# Antibody Fv substitutions against a bacterial YdhG-like domain-containing protein

Target, a YdhG-like domain-containing protein (residues unprefixed): MQTIEDYIYGFEGDQQEVLLYFHDVLTSFPAVTPKIRYKIPFYYQNTWVCYLNPVKPDKIAICFLRGYEMSNEQGLLESKGRKQVLSAEFASVDEIPKKLMNEIINEALFLDETVPYKPKRNNEY

Starting Fv (heavy chain H: and light chain L:, each numbered sequentially): VH: QVQLVESGGGVVKPGGSLRVSCVVSGFTRSFPRMHWVRQAPGKGLEWVSSILRFPDITNYAESVKGRFTISRDNAKNSLYLQMNSLRAEDTAVYYCARYYTGSTNPQALGPWGQGTLVTVSS VL: QAVVTQPPSVSGAPGQRVIISCTGSGSNFGAKIDVHWYQQLPGTAPKLLIYGNNKRPSGVPDRFSGSKSGTSASLAITGLQAEDEADYYCQSADFNGNLVFGGGTKLTVL

Folding the sequences together gives this model.
């Protein structure tokens, strides 16, 4: 995958449409920069905020790298056993609760803008 | 190569309505975020509205909010601007423009159409 | 709302360097929000000249350059030529992603 466009148009049907939806919403924020990392779309502002990941057989997840620092008051985000990442997954654009997802995306961007990220250092076990 | 052609401009009285259209051709593999930008005679550029691929995601300049509606028909590769309650200050050349796909930042515009003139006069 | 300001006009002789400034409000013209530039020849549609503060689309000569620092951006044109006589617009976005154009600068080539 060389570009975000190549990645997204490598999908068909509803998965492609969900990828296009989130890509369009995220890049509507002028400070957000998309980049392919680990062969999937990542979105950067001051740090890496979120990424889009396919979920078998037919869904796309939006995954928030600092998910545990977010309120999750909408109840849409799940850990799926991960320690920092929370995500929501959708099989179609019609399934996306667009107002609530916009609130979640705005919270993630505000967190990135206002609260410095301090990862635990692995070399201090 | 992407080409944009506007049509539907004309003369209309204040309080009237008009719909302008833009036909887009030459899409290959792009994210078709689209914009309307207007230019009053002898004046500068003013952004009017934008629409993402998904027609329920729209933005409007404050000066047109509640009066103008942007829409698209993806099957016809067409972009529309329905203009209601028209005022003299809405007189302008109306351009359609696509976001510039050579950038990771979709806030730049290109290519542009050649424009269609809307004249609001009594 | 966001306000983006350009001088109404600038002039220069052939071969000279001219600079067109673009100044915005701090909240809408911050370090993370890019500035783009357009050239509009008389009677024609605008053409993208500079994007992402300082990048040129294919086909734009390198005598056109852009820069941004804080709430200010500049378009520099070196080796001024008669065909550079046009209107020039800078464009940014507000924090909601709504686009904002400067008022435009008419460049006159002597």
């Amino acid at each position: 995958m060389q570009t975000i466009e190549d990645y997204i148009y490598g999908f068909e049907g509803d998965q492609q449409e969900v990828l296009l939806y989130f890509h369009d919403v995220l890049t509507s924020f002028p400070a957000v920069t998309p980049k392919i990392r680990y062969k999937i779309p990542f979105y950067y502002q001051n740090t890496w905020v979120c990424y889009l990941n396919p979920v078998k057989p037919d869904k796309i997840a939006i995954c928030f790298l600092r998910g545990y620092e977010m309120s999750n008051e909408q109840g849409l985000l799940e850990s799926k056993g991960r320690k920092q990442v929370l995500s929501a997954e959708f099989a179609s654009v019609d399934e996306i609760p667009k107002k609530l997802m916009n609130e979640i995306i705005n919270e993630a961007l505000f967190l990135d803008e206002t609260v410095p990220y301090k990862p635990k250092r692995n070399n201090e076990y | 190569q992407v080409q944009l052609v506007e049509s539907g401009g004309g003369v209309v009285k204040p309080g009237g309505s008009l719909r302008v259209s833009c036909v887009v051709s030459g899409f290959t593999r792009s994210f078709p975020r689209m914009h309307w930008v207007r230019q009053a005679p002898g004046k500068g550029l003013e952004w009017v509205s934008s629409i993402l691929r998904f027609p329920d995601i729209t933005n409007y300049a404050e000066s047109v909010k509640g009066r103008f509606t942007i829409s698209r028909d993806n099957a016809k590769n067409s972009l529309y601007l329905q203009m209601n309650s028209l005022r003299a200050e809405d007189t302008a050349v109306y351009y359609c423009a696509r976001y510039y796909t050579g950038s990771t930042n979709p806030q730049a515009l290109g290519p542009w159409g050649q424009g269609t003139l809307v004249t609001v006069s009594s | 709302q966001a306000v983006v300001t350009q001088p109404p006009s600038v002039s220069g002789a052939p071969g000279q360097r001219v600079i067109i400034s673009c100044t915005g409000s701090g909240s809408n013209f911050g370090a993370k929000i890019d500035v783009h530039w357009y050239q509009q020849l008389p009677g024609t549609a605008p053409k993208l000249l500079i994007y992402g503060n300082n990048k040129r689309p294919s086909g734009v000569p390198d005598r056109f350059s852009g820069s941004k620092s804080g709430t200010s951006a500049s378009l520099a044109i070196t080796g001024l030529q008669a065909e550079d006589e046009a209107d020039y617009y800078c464009q940014s976005a507000d924090f909601n992603g709504n686009l904002v154009f400067g008022g435009g600068t008419k460049l006159t080539v002597l």

Every effect reported here rests on how a predictive model rates the interface, so structures and outcomes alike are computed, not measured.

## F to K at position H:54, T to M at H:104 and Q to L at H:107

This candidate ranks far worse than the starting design, which remains the template, the best design so far. In the template, H:F54 lies against L20, Y21 and V93, H:T104 against P34, and H:Q107 against P30. The candidate cannot be placed reliably, so its contacts are unknown. Putting a charged lysine into a hydrophobic patch is a plausible cause, though the substitutions are not tested separately.

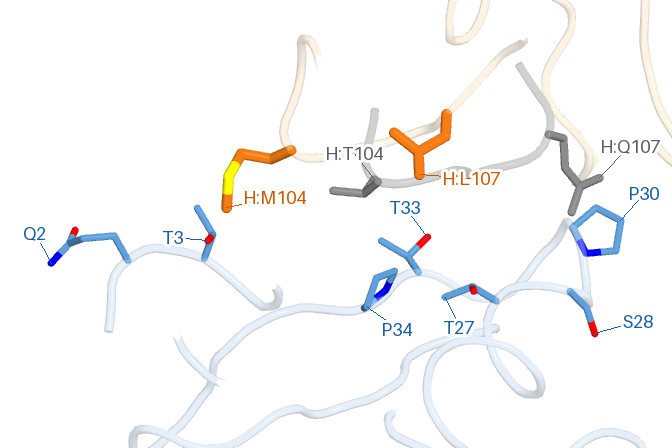
Q to L at H:107 and T to M at H:104 are overlaid on the template's pose, with old side chains gray, new ones orange and target residues, including T27, P30 and P34, blue. Here and below, any dashes link polar atoms that lie close in one sampled model; the text follows the consensus of the predictions, so the two can differ.

## R to Y at position H:53 and D to N at H:56

The modelled interface deteriorates sharply, leaving no dependable binding arrangement. The template's H:R53 forms a salt bridge with E17 and rests on L20, while H:D56 grazes K98. Both substitutions remove a charge that faces an opposite one on the target, so lost electrostatic attraction may be responsible.

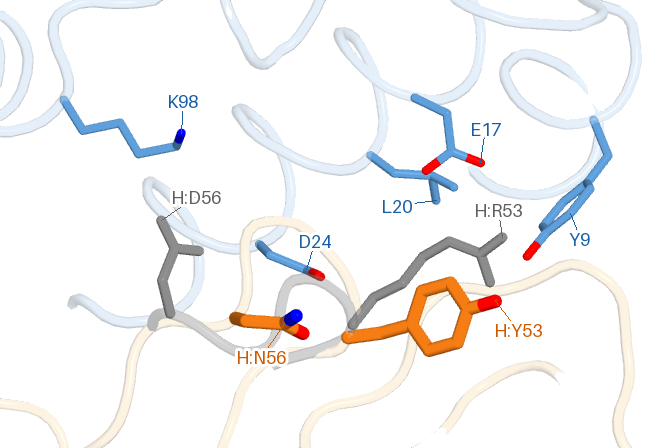
R to Y at H:53 and D to N at H:56 are overlaid on the template's pose beside E17, L20, D24 and K98.

## F to I at position H:31 and L to G at H:52

The pair ranks better and becomes the template. H:F31 nestles among E5, I8, Y9, L20 and H23, whereas H:I31 has no lasting contact. Likewise, H:G52 only brushes D24, which the leucine presses against.

The gains lie elsewhere: H:R29 forms a salt bridge with E5, and H:I57 reaches D24 and V25. In exchange, H:R33 loses its hydrogen bond to T27 and H:R53 its salt bridge with E17. Smaller side chains may let the loops settle differently on the target.

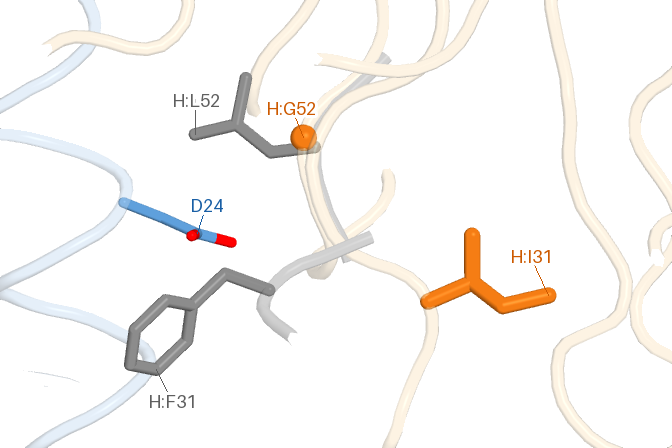
F to I at H:31 and L to G at H:52 appear with D24, the old binder overlaid on the new pose.

## R to K at position H:29, R to L at H:53 and D to G at H:56

These substitutions are predicted to destabilize the complex severely, and no reliable pose emerges. In the template, H:R29 pairs with E5 and D6, and H:D56 with K98. H:R53 touches L20 and hydrogen bonds to Y9 and, through its backbone, to D24. Lysine keeps its charge, but leucine cannot make the Y9 bond and glycine cannot pair with K98, making those two the likelier liabilities.

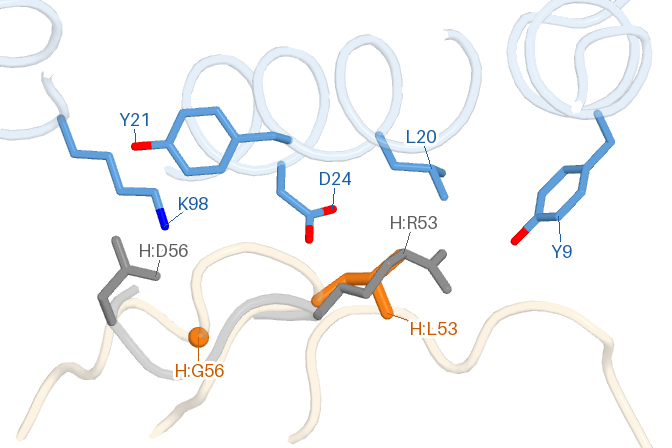
R to L at H:53 and D to G at H:56 are overlaid on the template's pose near Y9, L20, D24 and K98.

## T to L at position H:104 and D to Y at L:94

The ranking is essentially unchanged, and the template stays. H:T104 rests on P34, while the larger leucine only skims T33 and P34. At L:94, aspartate and tyrosine both make glancing contact with P30. These positions appear tolerant, although opposing effects could cancel.

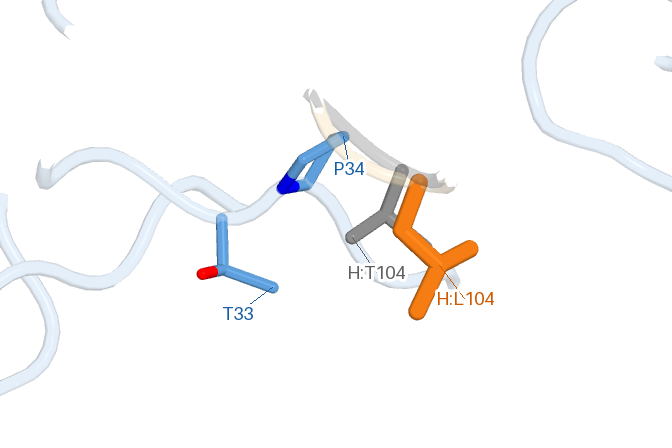
T to L at H:104 is shown with T33 and P34.

## G to R at position H:52 and F to Y at L:95

This candidate ranks far worse and has no trustworthy placement. H:G52 lies just within reach of D24, and L:F95 sits against F29. Arginine might seem a natural partner for D24, but the loop may lack room for so long a side chain. The tyrosine hydroxyl could also be costly to bury beside F29.

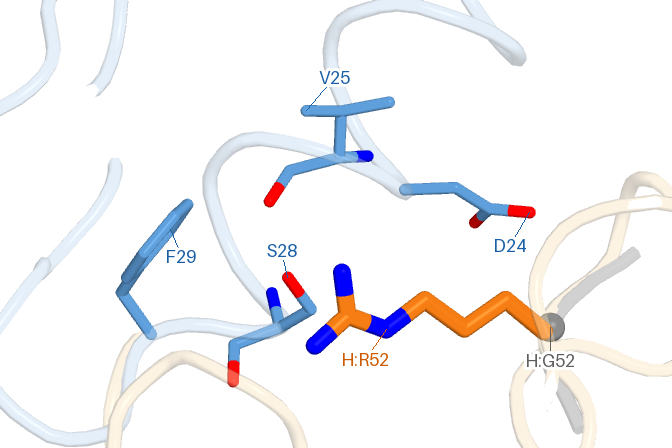
G to R at H:52 is overlaid on the template's pose beside D24, V25, S28 and F29.

## R to P at position H:29 and D to K at L:94

The modelled interface deteriorates. Proline keeps the contact with Y9 but gives up the arginine's salt bridges to E5 and D6, while H:R53 regains its bridge with E17. L:K94 grazes P30 just as the aspartate does. The visible loss is thus at H:29, although a cost from reversing the charge at L:94 cannot be excluded.

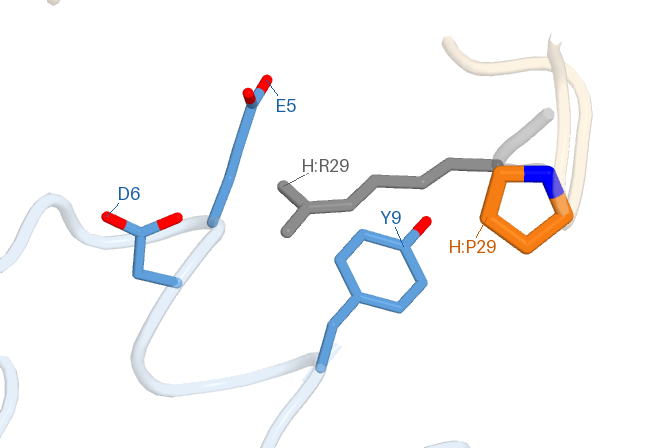
R to P at H:29 is shown with E5, D6 and Y9.

## N to T at position L:96 and G to L at L:97

Together these are predicted to destabilize the complex. Both original residues lightly touch S28 and P30. L:T96 loses that contact, while L:L97 presses onto S28 and F29. H:R33 then loses S28, and both it and H:R53 lose hydrogen bonds with D24. The leucine may crowd the heavy chain, at a cost that new packing by H:R53 on D24 and H:F54 on E17 does not repay.

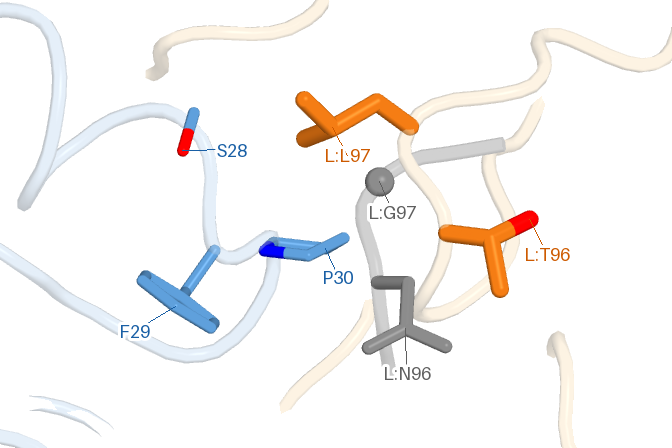
G to L at L:97 and N to T at L:96 are shown with S28, F29 and P30.

## R to V at position H:29 and F to I at L:95

The ranking is much worse, and the binding arrangement becomes uncertain. Valine cannot reproduce the salt bridges from H:R29 to E5 and D6, and isoleucine replaces the flat ring that meets F29 with a branched chain. The proline candidate loses the same bridges with less harm, which casts suspicion on L:95.

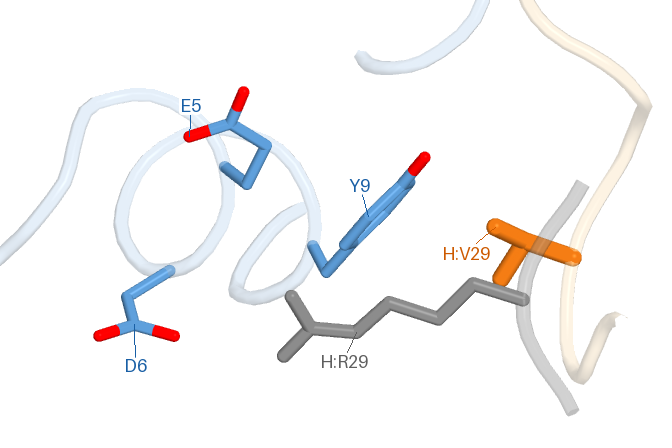
R to V at H:29 is shown with E5, D6 and Y9.

## F to D at position H:54 and G to V at L:97

A large destabilization is predicted, with no credible pose. Aspartate puts a short, charged group where H:F54 covers L20, Y21 and V93. Candidates with either charge at H:54 fare badly, consistent with a need for hydrophobic packing. Valine may also crowd the spot where L:G97 approaches S28 and P30.

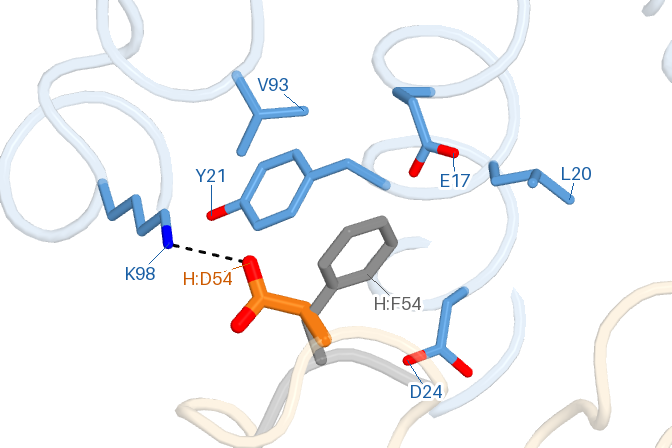
F to D at H:54 is shown among target residues including L20, Y21, D24 and V93.

## R to W at position H:29 and P to L at H:106

This candidate ranks worse. Tryptophan repeats the pattern seen with proline: Y9 contact survives, the bridges to E5 and D6 go, and H:R53 pairs with E17. H:L106 still meets T27, though removing a proline may loosen the loop. Either substitution could account for the decline.

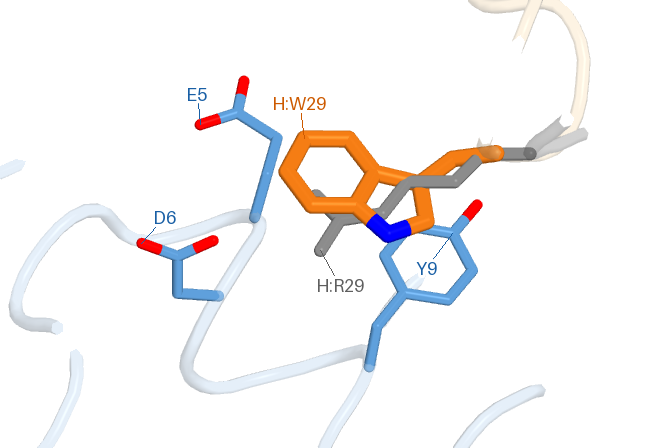
R to W at H:29 is shown with E5, D6 and Y9.

## R to P at position H:33 and K to D at L:32

Here the modelled interface deteriorates. H:R33 hydrogen bonds to the D24 backbone and leans on S28, whereas proline, lacking a donor, merely brushes D24. H:R53 gains packing on that residue. L:K32 lies against N46, but the shorter aspartate only grazes P30 and A31. Both substitutions sacrifice reach and positive charge, and either loss may matter.

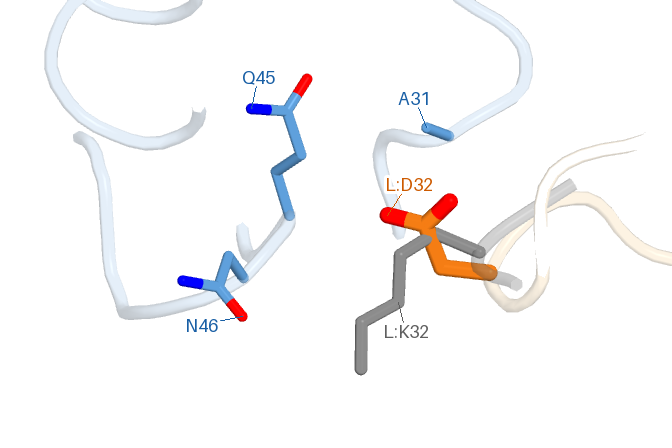
K to D at L:32 is shown with A31, Q45 and N46.

## G to K at position H:52 and K to W at L:32

The pair ranks far worse and cannot be positioned with confidence. Like arginine, lysine at H:52 may be too long for the space by D24. Tryptophan at L:32 replaces a flexible, charged chain next to polar N46 with a rigid ring, which could also fit poorly.

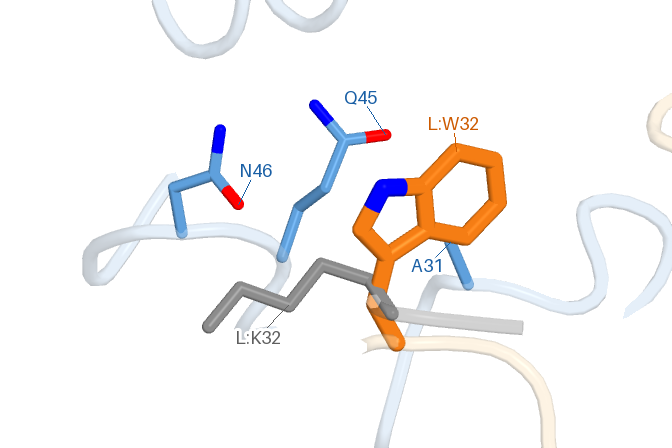
K to W at L:32 is shown with A31, Q45 and N46.

## I to N at position H:57 and T to E at H:101

The modelled interface improves, and both substitutions enter the template. H:I57 lies against Y21, D24 and V25, whereas asparagine hydrogen bonds to both the side chain and backbone of D24. Neither residue at H:101 contacts the target consistently, so the amide is the likelier contributor, though it is not tested alone. The gain comes despite H:R29 losing its bridge to E5 and H:R33 losing its D24 bond and S28 contact.

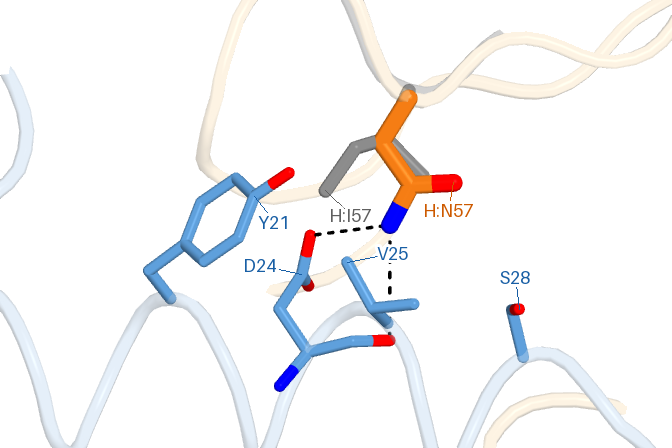
I to N at H:57 is shown with Y21, D24, V25 and S28.

## S to G at position H:103 and Q to H at H:107

This candidate is predicted to stabilize the complex and takes over as the template. H:Q107 hydrogen bonds to the T27 backbone and touches P30. Histidine keeps P30, bonds to the S28 backbone instead and rests against that residue.

H:103 has no lasting target contact before or after, but glycine may help the loop bend. Nearby H:N105 gains packing and a hydrogen bond to the backbone at P30, while L:K32 loses contact with A31.

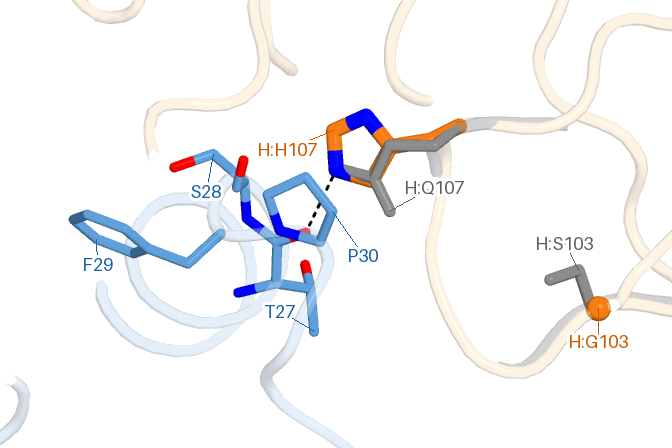
Q to H at H:107 and S to G at H:103 are shown with T27, S28, F29 and P30.

## R to I at position H:29, Y to V at H:99 and K to R at L:32

The candidate ranks better, and all three substitutions carry forward. L:K32 engages only N46. Arginine, with its longer reach and broad guanidinium group, keeps that hydrogen bond, adds packing on A31 and Q45, and forms a salt bridge with E113.

These gains plausibly outweigh the losses: H:I29 drops the bridge to D6 and only skims Y9, and H:V99 loses the tyrosine's hydrogen bond to E5. Meanwhile, H:N105 shifts from P30 to the backbones of T27 and F29, and H:P106 leaves T27.

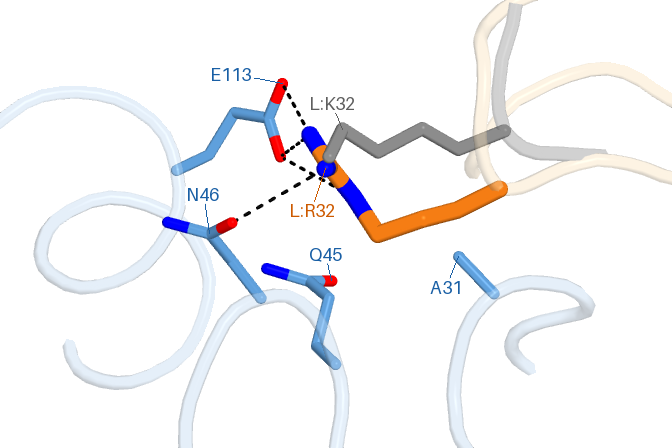
K to R at L:32 is shown with A31, Q45, N46 and E113.

## G to E at position H:102 and N to S at H:105

The modelled interface deteriorates greatly, so the template stands. H:N105 hydrogen bonds to the backbones of T27, F29 and V32, while the shorter serine holds no stable contact. H:102 has no steady partner in either form, but H:E101 now sits near the like-charged E5. The lost hydrogen bonds probably matter most, with repulsion perhaps adding to the cost.

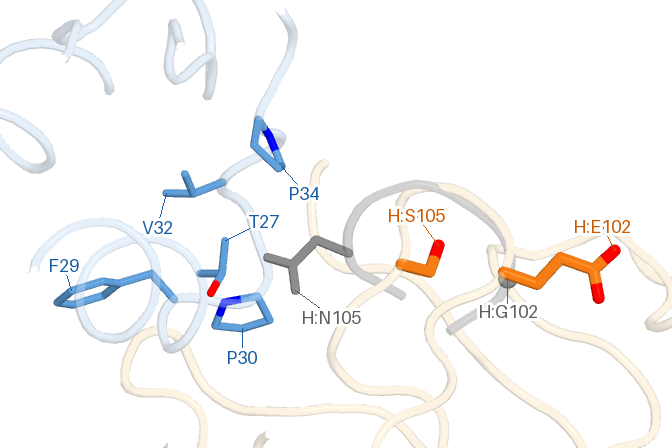
N to S at H:105 and G to E at H:102 are shown with T27, F29, P30, V32 and P34.

## What the predictions favor

The best design is the template that introduces H:I29, H:V99 and L:R32. It also inherits H:I31, H:G52, H:N57, H:E101, H:G103 and H:H107, and ranks far better than the start.

Final Fv: VH: QVQLVESGGGVVKPGGSLRVSCVVSGFTISIPRMHWVRQAPGKGLEWVSSIGRFPDNTNYAESVKGRFTISRDNAKNSLYLQMNSLRAEDTAVYYCARVYEGGTNPHALGPWGQGTLVTVSS VL: QAVVTQPPSVSGAPGQRVIISCTGSGSNFGARIDVHWYQQLPGTAPKLLIYGNNKRPSGVPDRFSGSKSGTSASLAITGLQAEDEADYYCQSADFNGNLVFGGGTKLTVL

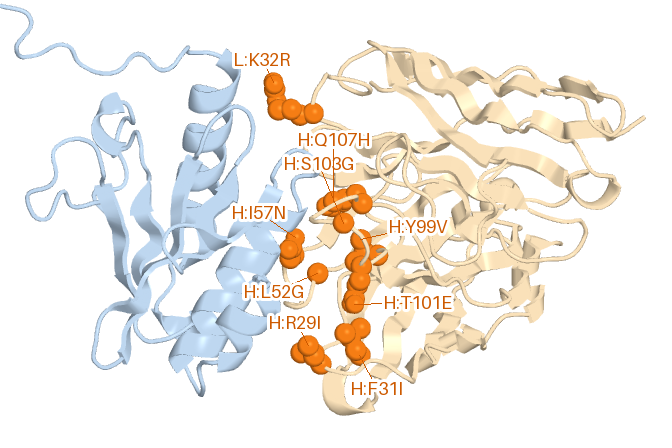
The final complex shows the target in pale blue and the binder in pale orange, with side chains that differ from the start as orange spheres.

Because substitutions come in groups, preferences at single positions are inferences. The predictions favor hydrophobic rings at H:54, against L20, Y21 and V93, and at L:95, against F29 and L109. They also favor hydrogen bonding side chains: H:N57 at D24, and H:N105 and H:H107 along the target backbone between T27 and V32. H:R53 lies on L20 and H:R33 on S28, while complementary charges pair H:D56 with K98 and L:R32 with E113. Salt bridges from H:29 appear dispensable when other contacts compensate.

The predictions disfavor charge at H:54, long basic side chains at H:52, bulk at L:97, and aspartate or tryptophan at L:32. They also argue against replacing L:F95, neutralizing H:R53 and H:D56 together, or shortening H:N105.